# A nanobody against an Alkalihalobacillus NTF2 family protein

The target is a nuclear transport factor 2 (NTF2) family protein from Alkalihalobacillus.

Target sequence: MKTEKKIEVLITELENKLLLPQIRKSKKALDKLIADEFEEFGSSGVRLSKADILKGLVEEQPSELIMTHSNVVKLSDDVILITYTLTRKESESRSLRSSIWKQSRGAWQLFFHQGTKAKGISET

Starting nanobody (VHH), numbered sequentially along the chain: EVQLVESGGGLVQAGGSLRLFCAASGFTISNLYMAWLRQAPGKRREWVALIPPDGSTTYADSVKDRFTISRDNAKNTVSLQMNSLKPEDTAIYFCARIGFQDNLLWGQGTQVTVSS

The predicted pose of the binder on its target:
Amino acid sequence: MKTEKKIEVLITELENKLLLPQIRKSKKALDKLIADEFEEFGSSGVRLSKADILKGLVEEQPSELIMTHSNVVKLSDDVILITYTLTRKESESRSLRSSIWKQSRGAWQLFFHQGTKAKGISET
Amino acid sequence: EVQLVESGGGLVQAGGSLRLFCAASGFTISNLYMAWLRQAPGKRREWVALIPPDGSTTYADSVKDRFTISRDNAKNTVSLQMNSLKPEDTAIYFCARIGFQDNLLWGQGTQVTVSS
Repeated sequence: MKTEKKIEVLITELENKLLLPQIRKSKKALDKLIADEFEEFGSSGVRLSKADILKGLVEEQPSELIMTHSNVVKLSDDVILITYTLTRKESESRSLRSSIWKQSRGAWQLFFHQGTKAKGISET
Repeated sequence: EVQLVESGGGLVQAGGSLRLFCAASGFTISNLYMAWLRQAPGKRREWVALIPPDGSTTYADSVKDRFTISRDNAKNTVSLQMNSLKPEDTAIYFCARIGFQDNLLWGQGTQVTVSS
């Protein structure tokens, strides 16, 4: 009950951290937050590893990324699913996102991320 | 300063060929996913071609077998060879880097116009 609420807040905060420009510019912060076995299926059909992300994120220009309609589901004591809508303010594009966070030795890391185009809306 | 600058656009007759170039400055492309997108008048921007760091390319169905994306990591450039051009290929073409959560950086674009 209280533990589930604390986990919901924690996972939502961790996912939001990945959207912040100062975090996205820090290879050290990203290396800590992202699991070594991480994989992303991008909404454009790309597949990215942790290495692909660390190299891309450190040199990207900042974007204002906004999470809305988040939902957190506990799959097990060590595995949490979060789903949400991501809006890119610059283009006003929207996508549906899912992330799996896994805990190992007391640290939560992003294990998987997938983006899906929002229905009936132009984006990418 | 971080920039992508596209060049090589112009007017070409249907059936012709054109080669676009993209020069990156302020960052190194060698370990990034790079792409070309295009935007025709009155339409939204669409994917054309993608080249990962390992060079395994993918293409939109509408351009497959006619367009070839390539990269030159030593020169920090990406190019797009466009063959058998059709009037439907008329668009502004944008070079982009692709990253985490589909975050993009793209340039100002270069106009390609295919006349019949």

All structures and binding outcomes here are computed predictions, not measurements.

## In and around CDR3

Step 1 applies P53I+F100I+L105F to the starting design, the first baseline, and predicted affinity falls sharply. In the baseline, binder Phe100 nestles among target Leu18, Phe38, Ile53, Leu57 and Leu110, and its backbone hydrogen-bonds to target Arg24. Binder Pro53 has no stable contact, and Leu105 only grazes target Gln61. The mutant cannot be placed reliably on the target. Losing Phe100 is a plausible cause, but this step does not separate the three mutations.

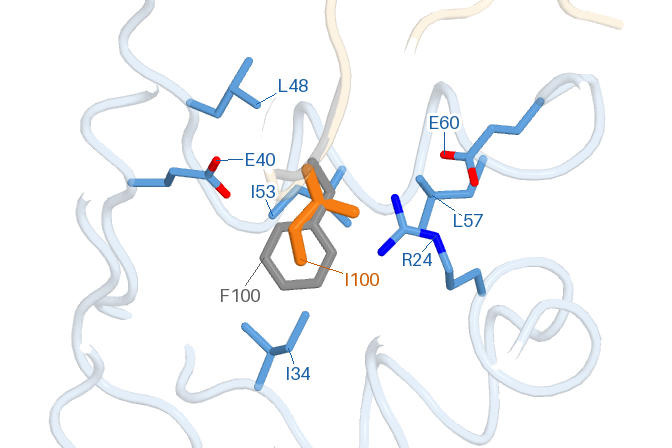
F100I, with the old side chain in gray, the new one in orange, and target residues including Arg24, Ile53 and Leu57 in blue. Throughout, dashed lines are the polar contacts of just the one model drawn; the description keeps to bonds found in a majority of the models.

Step 2, I98N, leaves predicted affinity about level. Binder Ile98 rests against target Val46, whereas Asn98 touches and hydrogen-bonds to target Ser44. The pose shifts, and binder Asn103 loses its hydrogen bond to target Ser63. Gains and losses appear to cancel, and the baseline keeps Ile98.

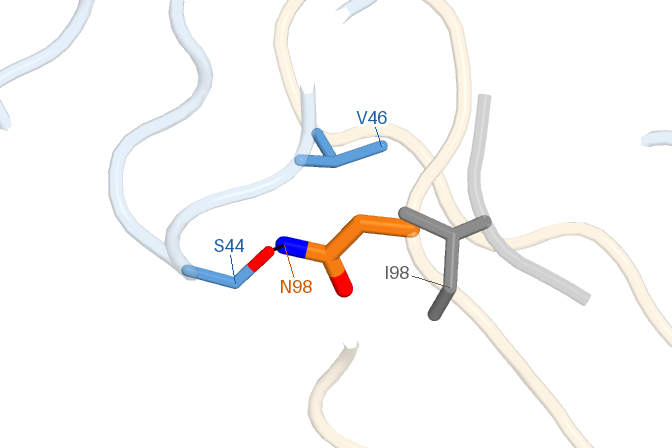
I98N beside target Ser44 and Val46.

With R97A in step 3, predicted affinity hardly moves. Binder Arg97 only brushes target Gly56, and Ala97 has no lasting contact, so the long side chain seems to add little at this stage. The bond from binder Asn103 to target Ser63 again disappears. The mutation is not kept.

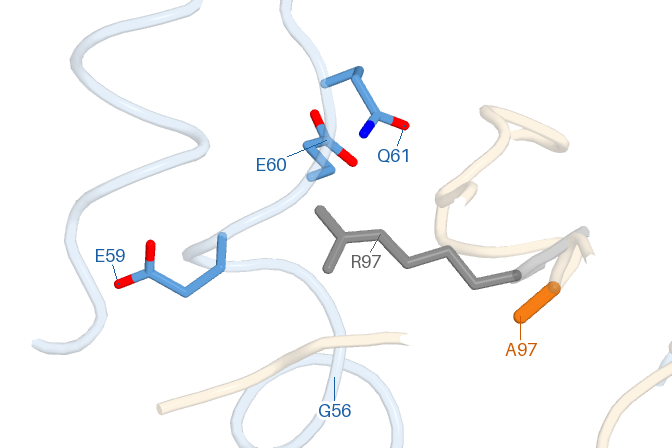
R97A with target Gly56, Glu59, Glu60 and Gln61.

Step 4 makes F100V, and predicted affinity falls steeply. No dependable pose emerges to compare with the baseline, where Phe100 sits in its hydrophobic pocket. Valine is also nonpolar, but it is probably too small to fill the space the ring occupies. Phe100 stays.

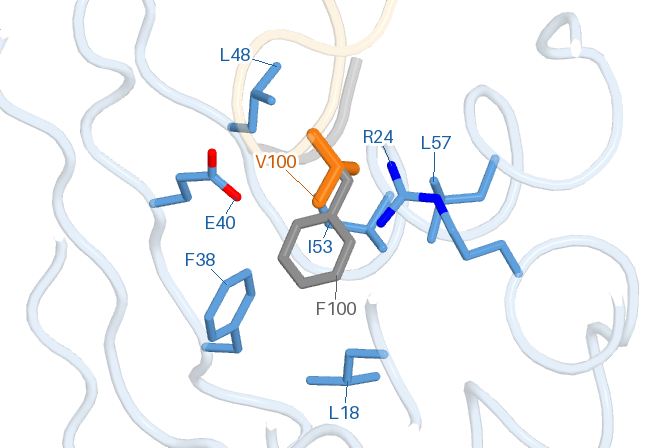
F100V among target residues including Leu18, Phe38, Ile53 and Leu57.

F100Q, in step 5, brings another large fall in predicted affinity and is rejected. The binding mode is again uncertain. Glutamine reaches further than valine but offers a polar amide to nonpolar surroundings. Together, the isoleucine, valine and glutamine variants suggest that the pocket prefers a large, flat, hydrophobic group.

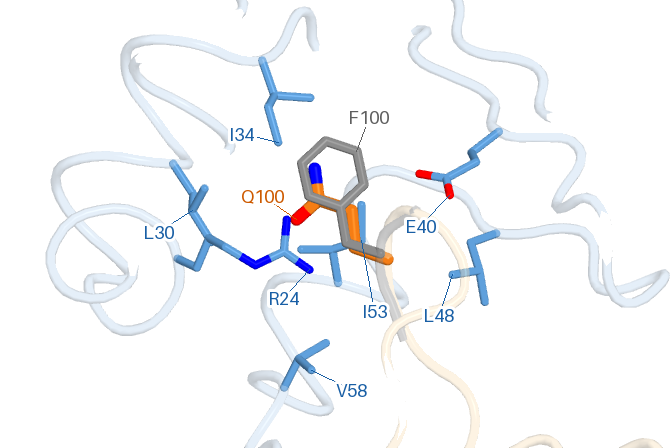
F100Q with target residues including Ile34, Leu48 and Ile53.

Step 6 combines N31D+G99R+L104D, and predicted affinity falls. Binder Asn31 and Leu104 have no stable contacts in the baseline, while Gly99 lightly touches target Glu40 and Leu48. Arginine might crowd that spot or distort the loop, but with three new charges and no reliable pose, the cause is unresolved. None of the mutations is kept.

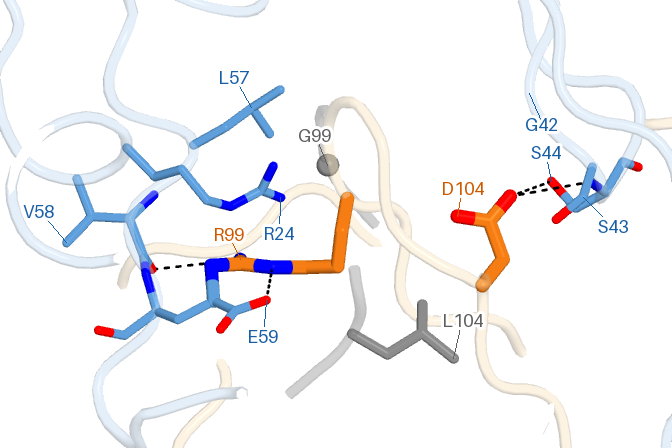
G99R+L104D with target residues including Arg24, Ser43 and Leu57.

## CDR1 and CDR2

Step 7 introduces L32F, and predicted affinity rises. Binder Leu32 has no lasting contact, but Phe32 lies against Gly56 in a target helix. Glycine leaves the helix backbone exposed, which likely suits a flat ring. Binder Asp102 also gains hydrogen bonds to the backbone and side chain of target Ser44. L32F joins the baseline.

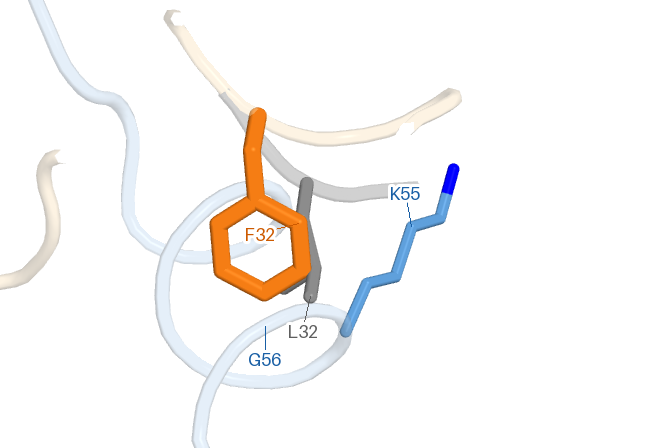
L32F beside target Lys55 and Gly56.

With L50F in step 8, predicted affinity falls. Both side chains touch target Val46, so the ring adds no new partner. Meanwhile, binder Tyr33 loses its hydrogen bond to the backbone of target Arg47, and binder Leu105 no longer rests on target Gln61. The extra bulk may nudge the nanobody out of position. Leu50 is retained.

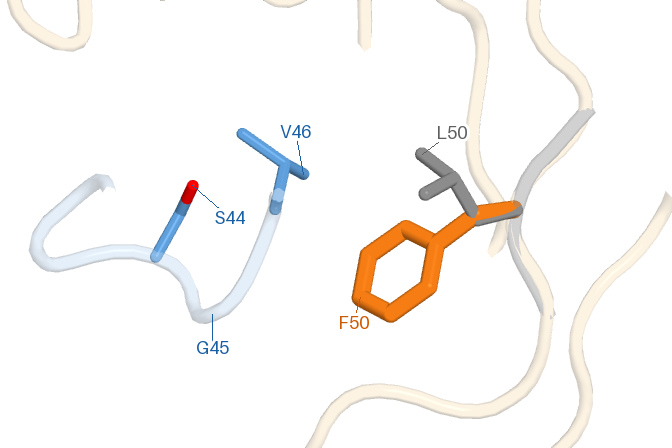
L50F with target Ser44, Gly45 and Val46, the old binder overlaid on the new pose.

Step 9 tries F32Y, and predicted affinity falls. Where binder Phe32 sits against target Gly56, Tyr32 only skims Asp52, Lys55 and Gly56. The added hydroxyl finds no hydrogen-bond partner on the target and may keep the ring from settling. The baseline keeps Phe32.

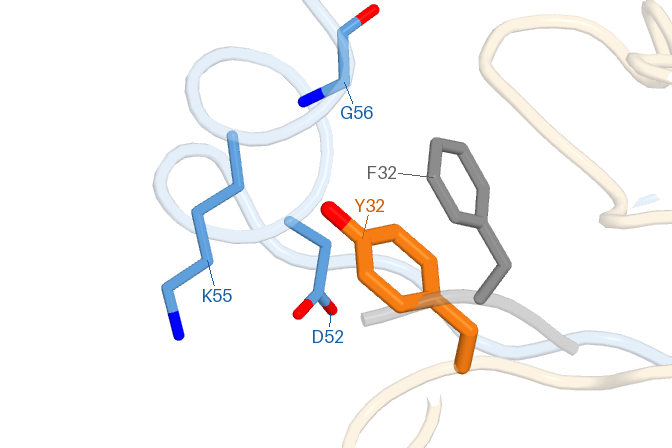
F32Y beside target Asp52, Lys55 and Gly56.

N31E, in step 10, gives a rise in predicted affinity and is carried forward. Binder Asn31 by now leans on target Lys55, and Glu31 does the same. A negative charge near the lysine could help, although no salt bridge appears, and binder Asp102 loses some packing against target Arg97. The contacts alone do not explain the gain.

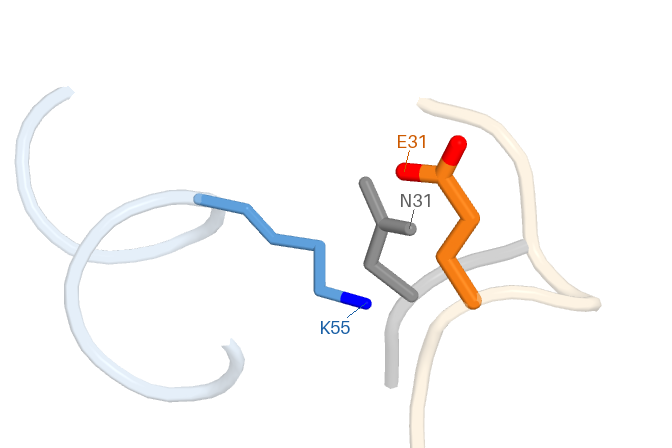
N31E next to target Lys55.

## CDR3 and CDR1

Step 11 makes D102L, and predicted affinity falls a long way. Binder Asp102 fits against target Gly42 and Ser43 and hydrogen-bonds to the backbones and side chains of Ser43 and Ser44. It also forms a salt bridge with target Arg97 and a backbone hydrogen bond to target Arg88. Leucine would avoid the charge repulsion from nearby target Glu40, but its side chain makes no polar bonds, and the mutant has no trustworthy pose. Asp102 stays.

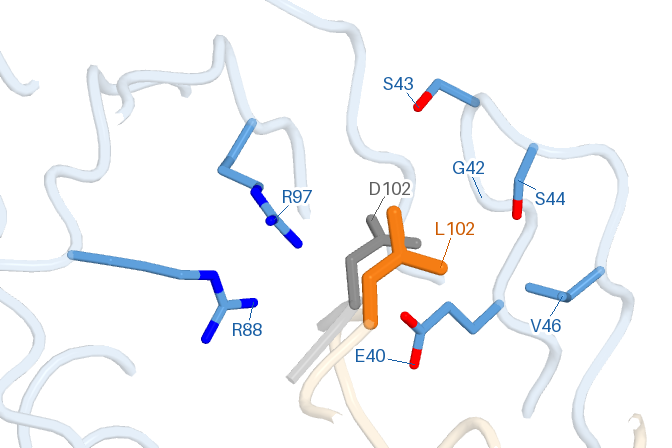
D102L with target residues including Glu40, Ser43, Ser44 and Arg97.

Step 12, G26K, leaves predicted affinity essentially unchanged. Glycine and lysine alike make only glancing contact with target Glu59, and the opposite charges form no salt bridge. The mutation is dropped.

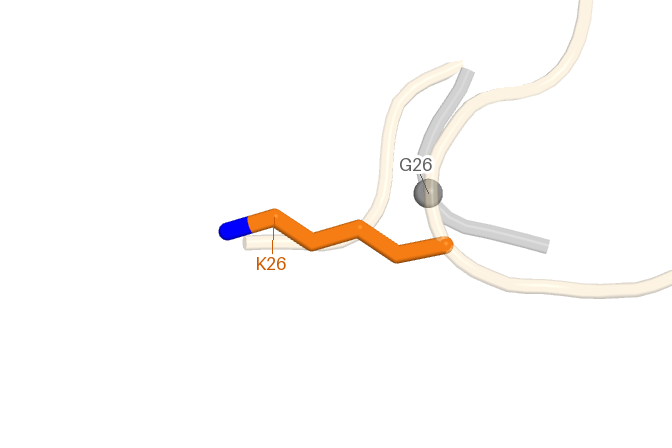
G26K, with no target residue near enough to draw.

In step 13, Y33Q+G99L+Q101E produces a steep fall in predicted affinity. In the baseline, binder Tyr33 lies along target Val46, Arg47 and Leu48 and bonds to the Arg47 backbone, while binder Gly99 grazes Glu40 and Leu48. Binder Gln101 hydrogen-bonds to target Arg24, touches His113, and bonds through its backbone to Glu40, Arg88 and Arg97. The mutant cannot be positioned with confidence. The lost ring, the bulk at 99 or a new negative charge near target Glu40 could each contribute, and all three mutations are discarded.

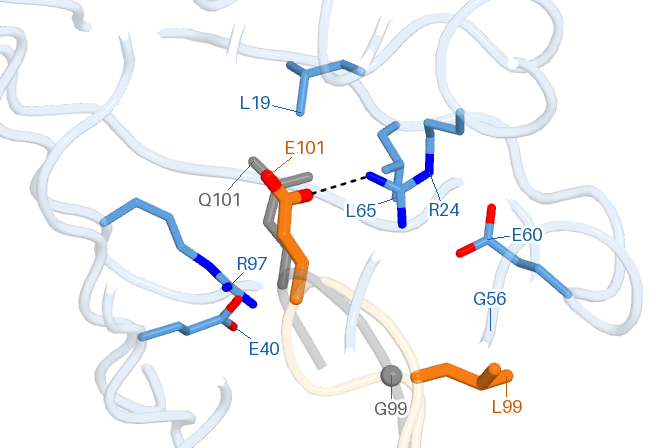
G99L+Q101E with target residues including Arg24, Glu40 and Arg97.

With D102H in step 14, predicted affinity falls sharply. Binder His102 still touches target Gly42 and hydrogen-bonds to Ser44, and its backbone bonds to Glu40 as well as Arg88. However, the bonds to target Ser43 and the Ser44 backbone are gone, as is the salt bridge. Nearby, binder Ile98 leaves target Ser44, and binder Phe100 trades target Leu57 for Ile34. The baseline stands.

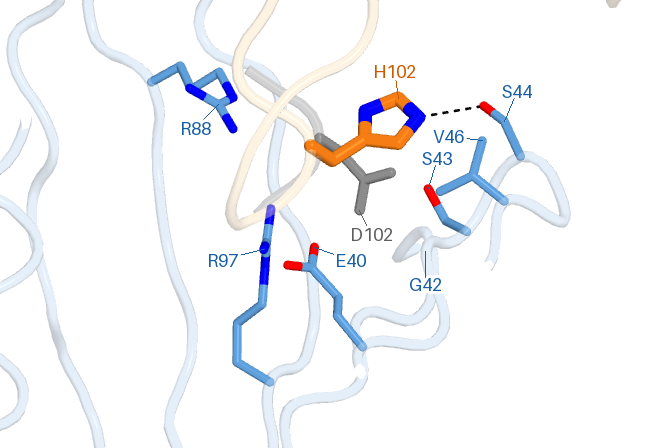
D102H with target residues including Glu40, Gly42, Ser44 and Arg88.

Step 15 tests D102T, and predicted affinity again falls far below the baseline. Binder Thr102 hydrogen-bonds to target Ser43 and Arg97 and keeps the backbone bond to Arg88, but it lacks the salt bridge and the bonds to Ser44. All three replacements suggest that this site needs a carboxylate to engage both serines and the arginine at once. Asp102 is kept.

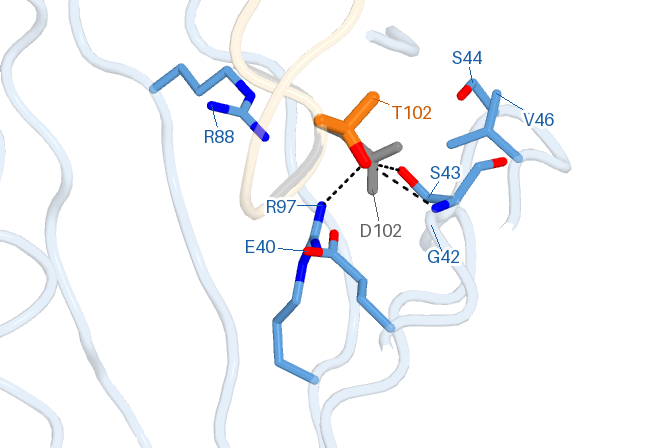
D102T with target residues including Ser43, Ser44, Arg88 and Arg97.

Step 16 combines I98V+Q101M+N103S, and predicted affinity rises. Binder Val98 keeps the contact with target Val46 but not Ser44. Binder Met101 gives up glutamine's bonds to target Arg24 and Arg97 and reaches Leu18 and Leu19, while retaining the His113 contact and the backbone bonds to Glu40 and Arg88. Binder Ser103 exchanges asparagine's bonds to target Glu60, Gln61 and Arg88 for one to Arg24.

Elsewhere, binder Arg44 gains a bond to the backbone of target Glu92, and binder Glu31 stops packing against target Lys55. Methionine may extend the hydrophobic patch beside Phe100 while serine takes over the polar link to Arg24, but no single mutation can be credited. All three enter the baseline.

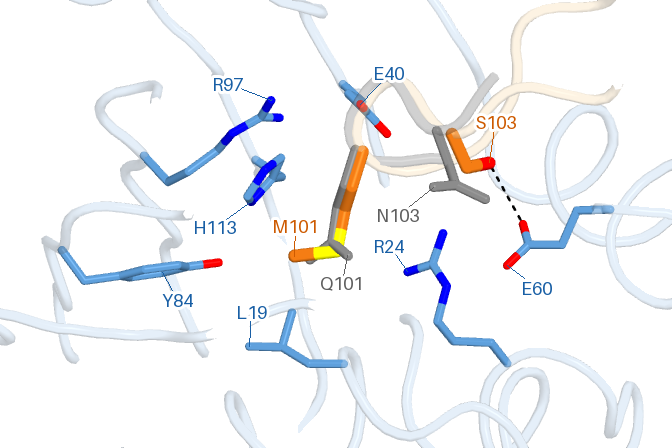
Q101M+N103S with target residues including Leu19, Arg24, Glu60 and His113.

## Other positions in CDR1 and CDR2

After I29V+S56A+T58S in step 17, predicted affinity holds roughly steady. None of these binder positions has a persistent target contact before or after, which fits the neutral result. The baseline is unchanged.

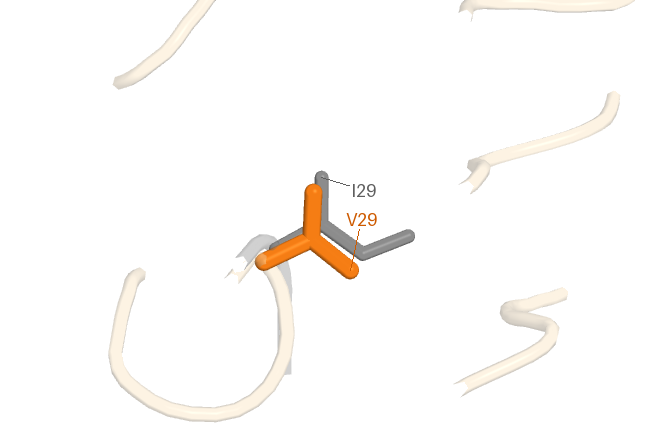
I29V, with no target residue within drawing distance.

Step 18 takes S56A alone, and predicted affinity stays about the same. Neither serine nor alanine engages the target consistently. Binder Glu31 regains its packing against target Lys55 and binder Arg44 meets target Ser122, without evident benefit. Ser56 remains.

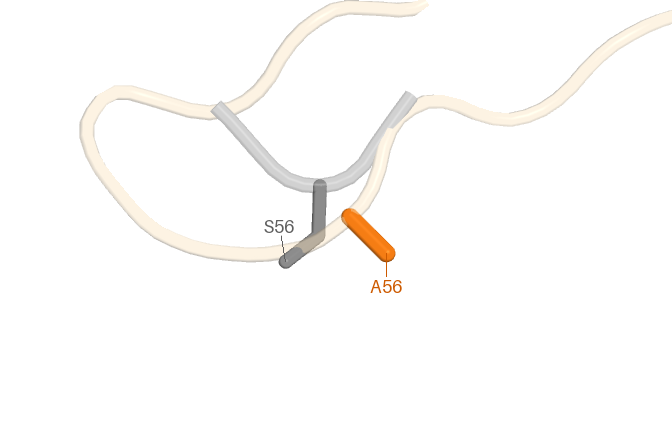
S56A, with no target residue close enough to show.

P52A, in step 19, makes no appreciable difference to predicted affinity. Binder position 52 lacks a stable target contact as either residue, and the rigidity of proline seems dispensable here. The mutation is not adopted.

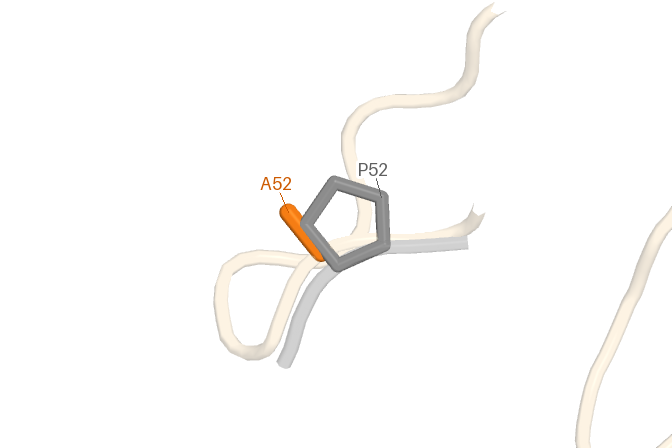
P52A, with no target residue near enough to appear.

## The whole interface

The best design is the baseline from step 16, carrying N31E+L32F+I98V+Q101M+N103S. Its predicted affinity is far above that of the starting nanobody, and its interface is modelled with confidence.

Final sequence: EVQLVESGGGLVQAGGSLRLFCAASGFTISEFYMAWLRQAPGKRREWVALIPPDGSTTYADSVKDRFTISRDNAKNTVSLQMNSLKPEDTAIYFCARVGFMDSLLWGQGTQVTVSS

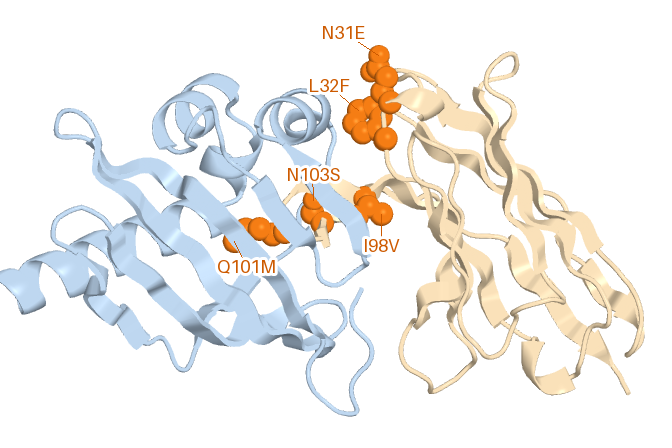
The final complex, with the target in pale blue, the binder in pale orange, and side chains that differ from the start as orange spheres.

The predictions favor a binder anchored by two CDR3 residues. Position 100 calls for a large hydrophobic ring, here phenylalanine, in the pocket of target Leu18, Ile34, Phe38, Ile53 and Leu110. Position 102 calls for aspartate to join target Ser43, Ser44 and Arg97, despite the nearby Glu40. Around these anchors, three binder residues are favored as a set: nonpolar Val98 on target Val46, Met101 against target Leu18 and Leu19, and small, polar Ser103 bonded to target Arg24.

In CDR1, the predictions favor phenylalanine at 32 over target Gly56 and glutamate at 31 near target Lys55. Binder Tyr33 and Leu50 cover the target strand around Val46, though Tyr33 is never tested alone.

The changes to avoid are smaller or polar side chains at binder position 100, loss of the carboxylate at 102, a hydroxyl on the ring at 32, and a bulky ring at 50. Large residues at 99 deserve caution, though that evidence comes only from combined mutations. The substitutions tried at binder positions 26, 29, 52, 56 and 58, which have little or no target contact, offer no predicted gain.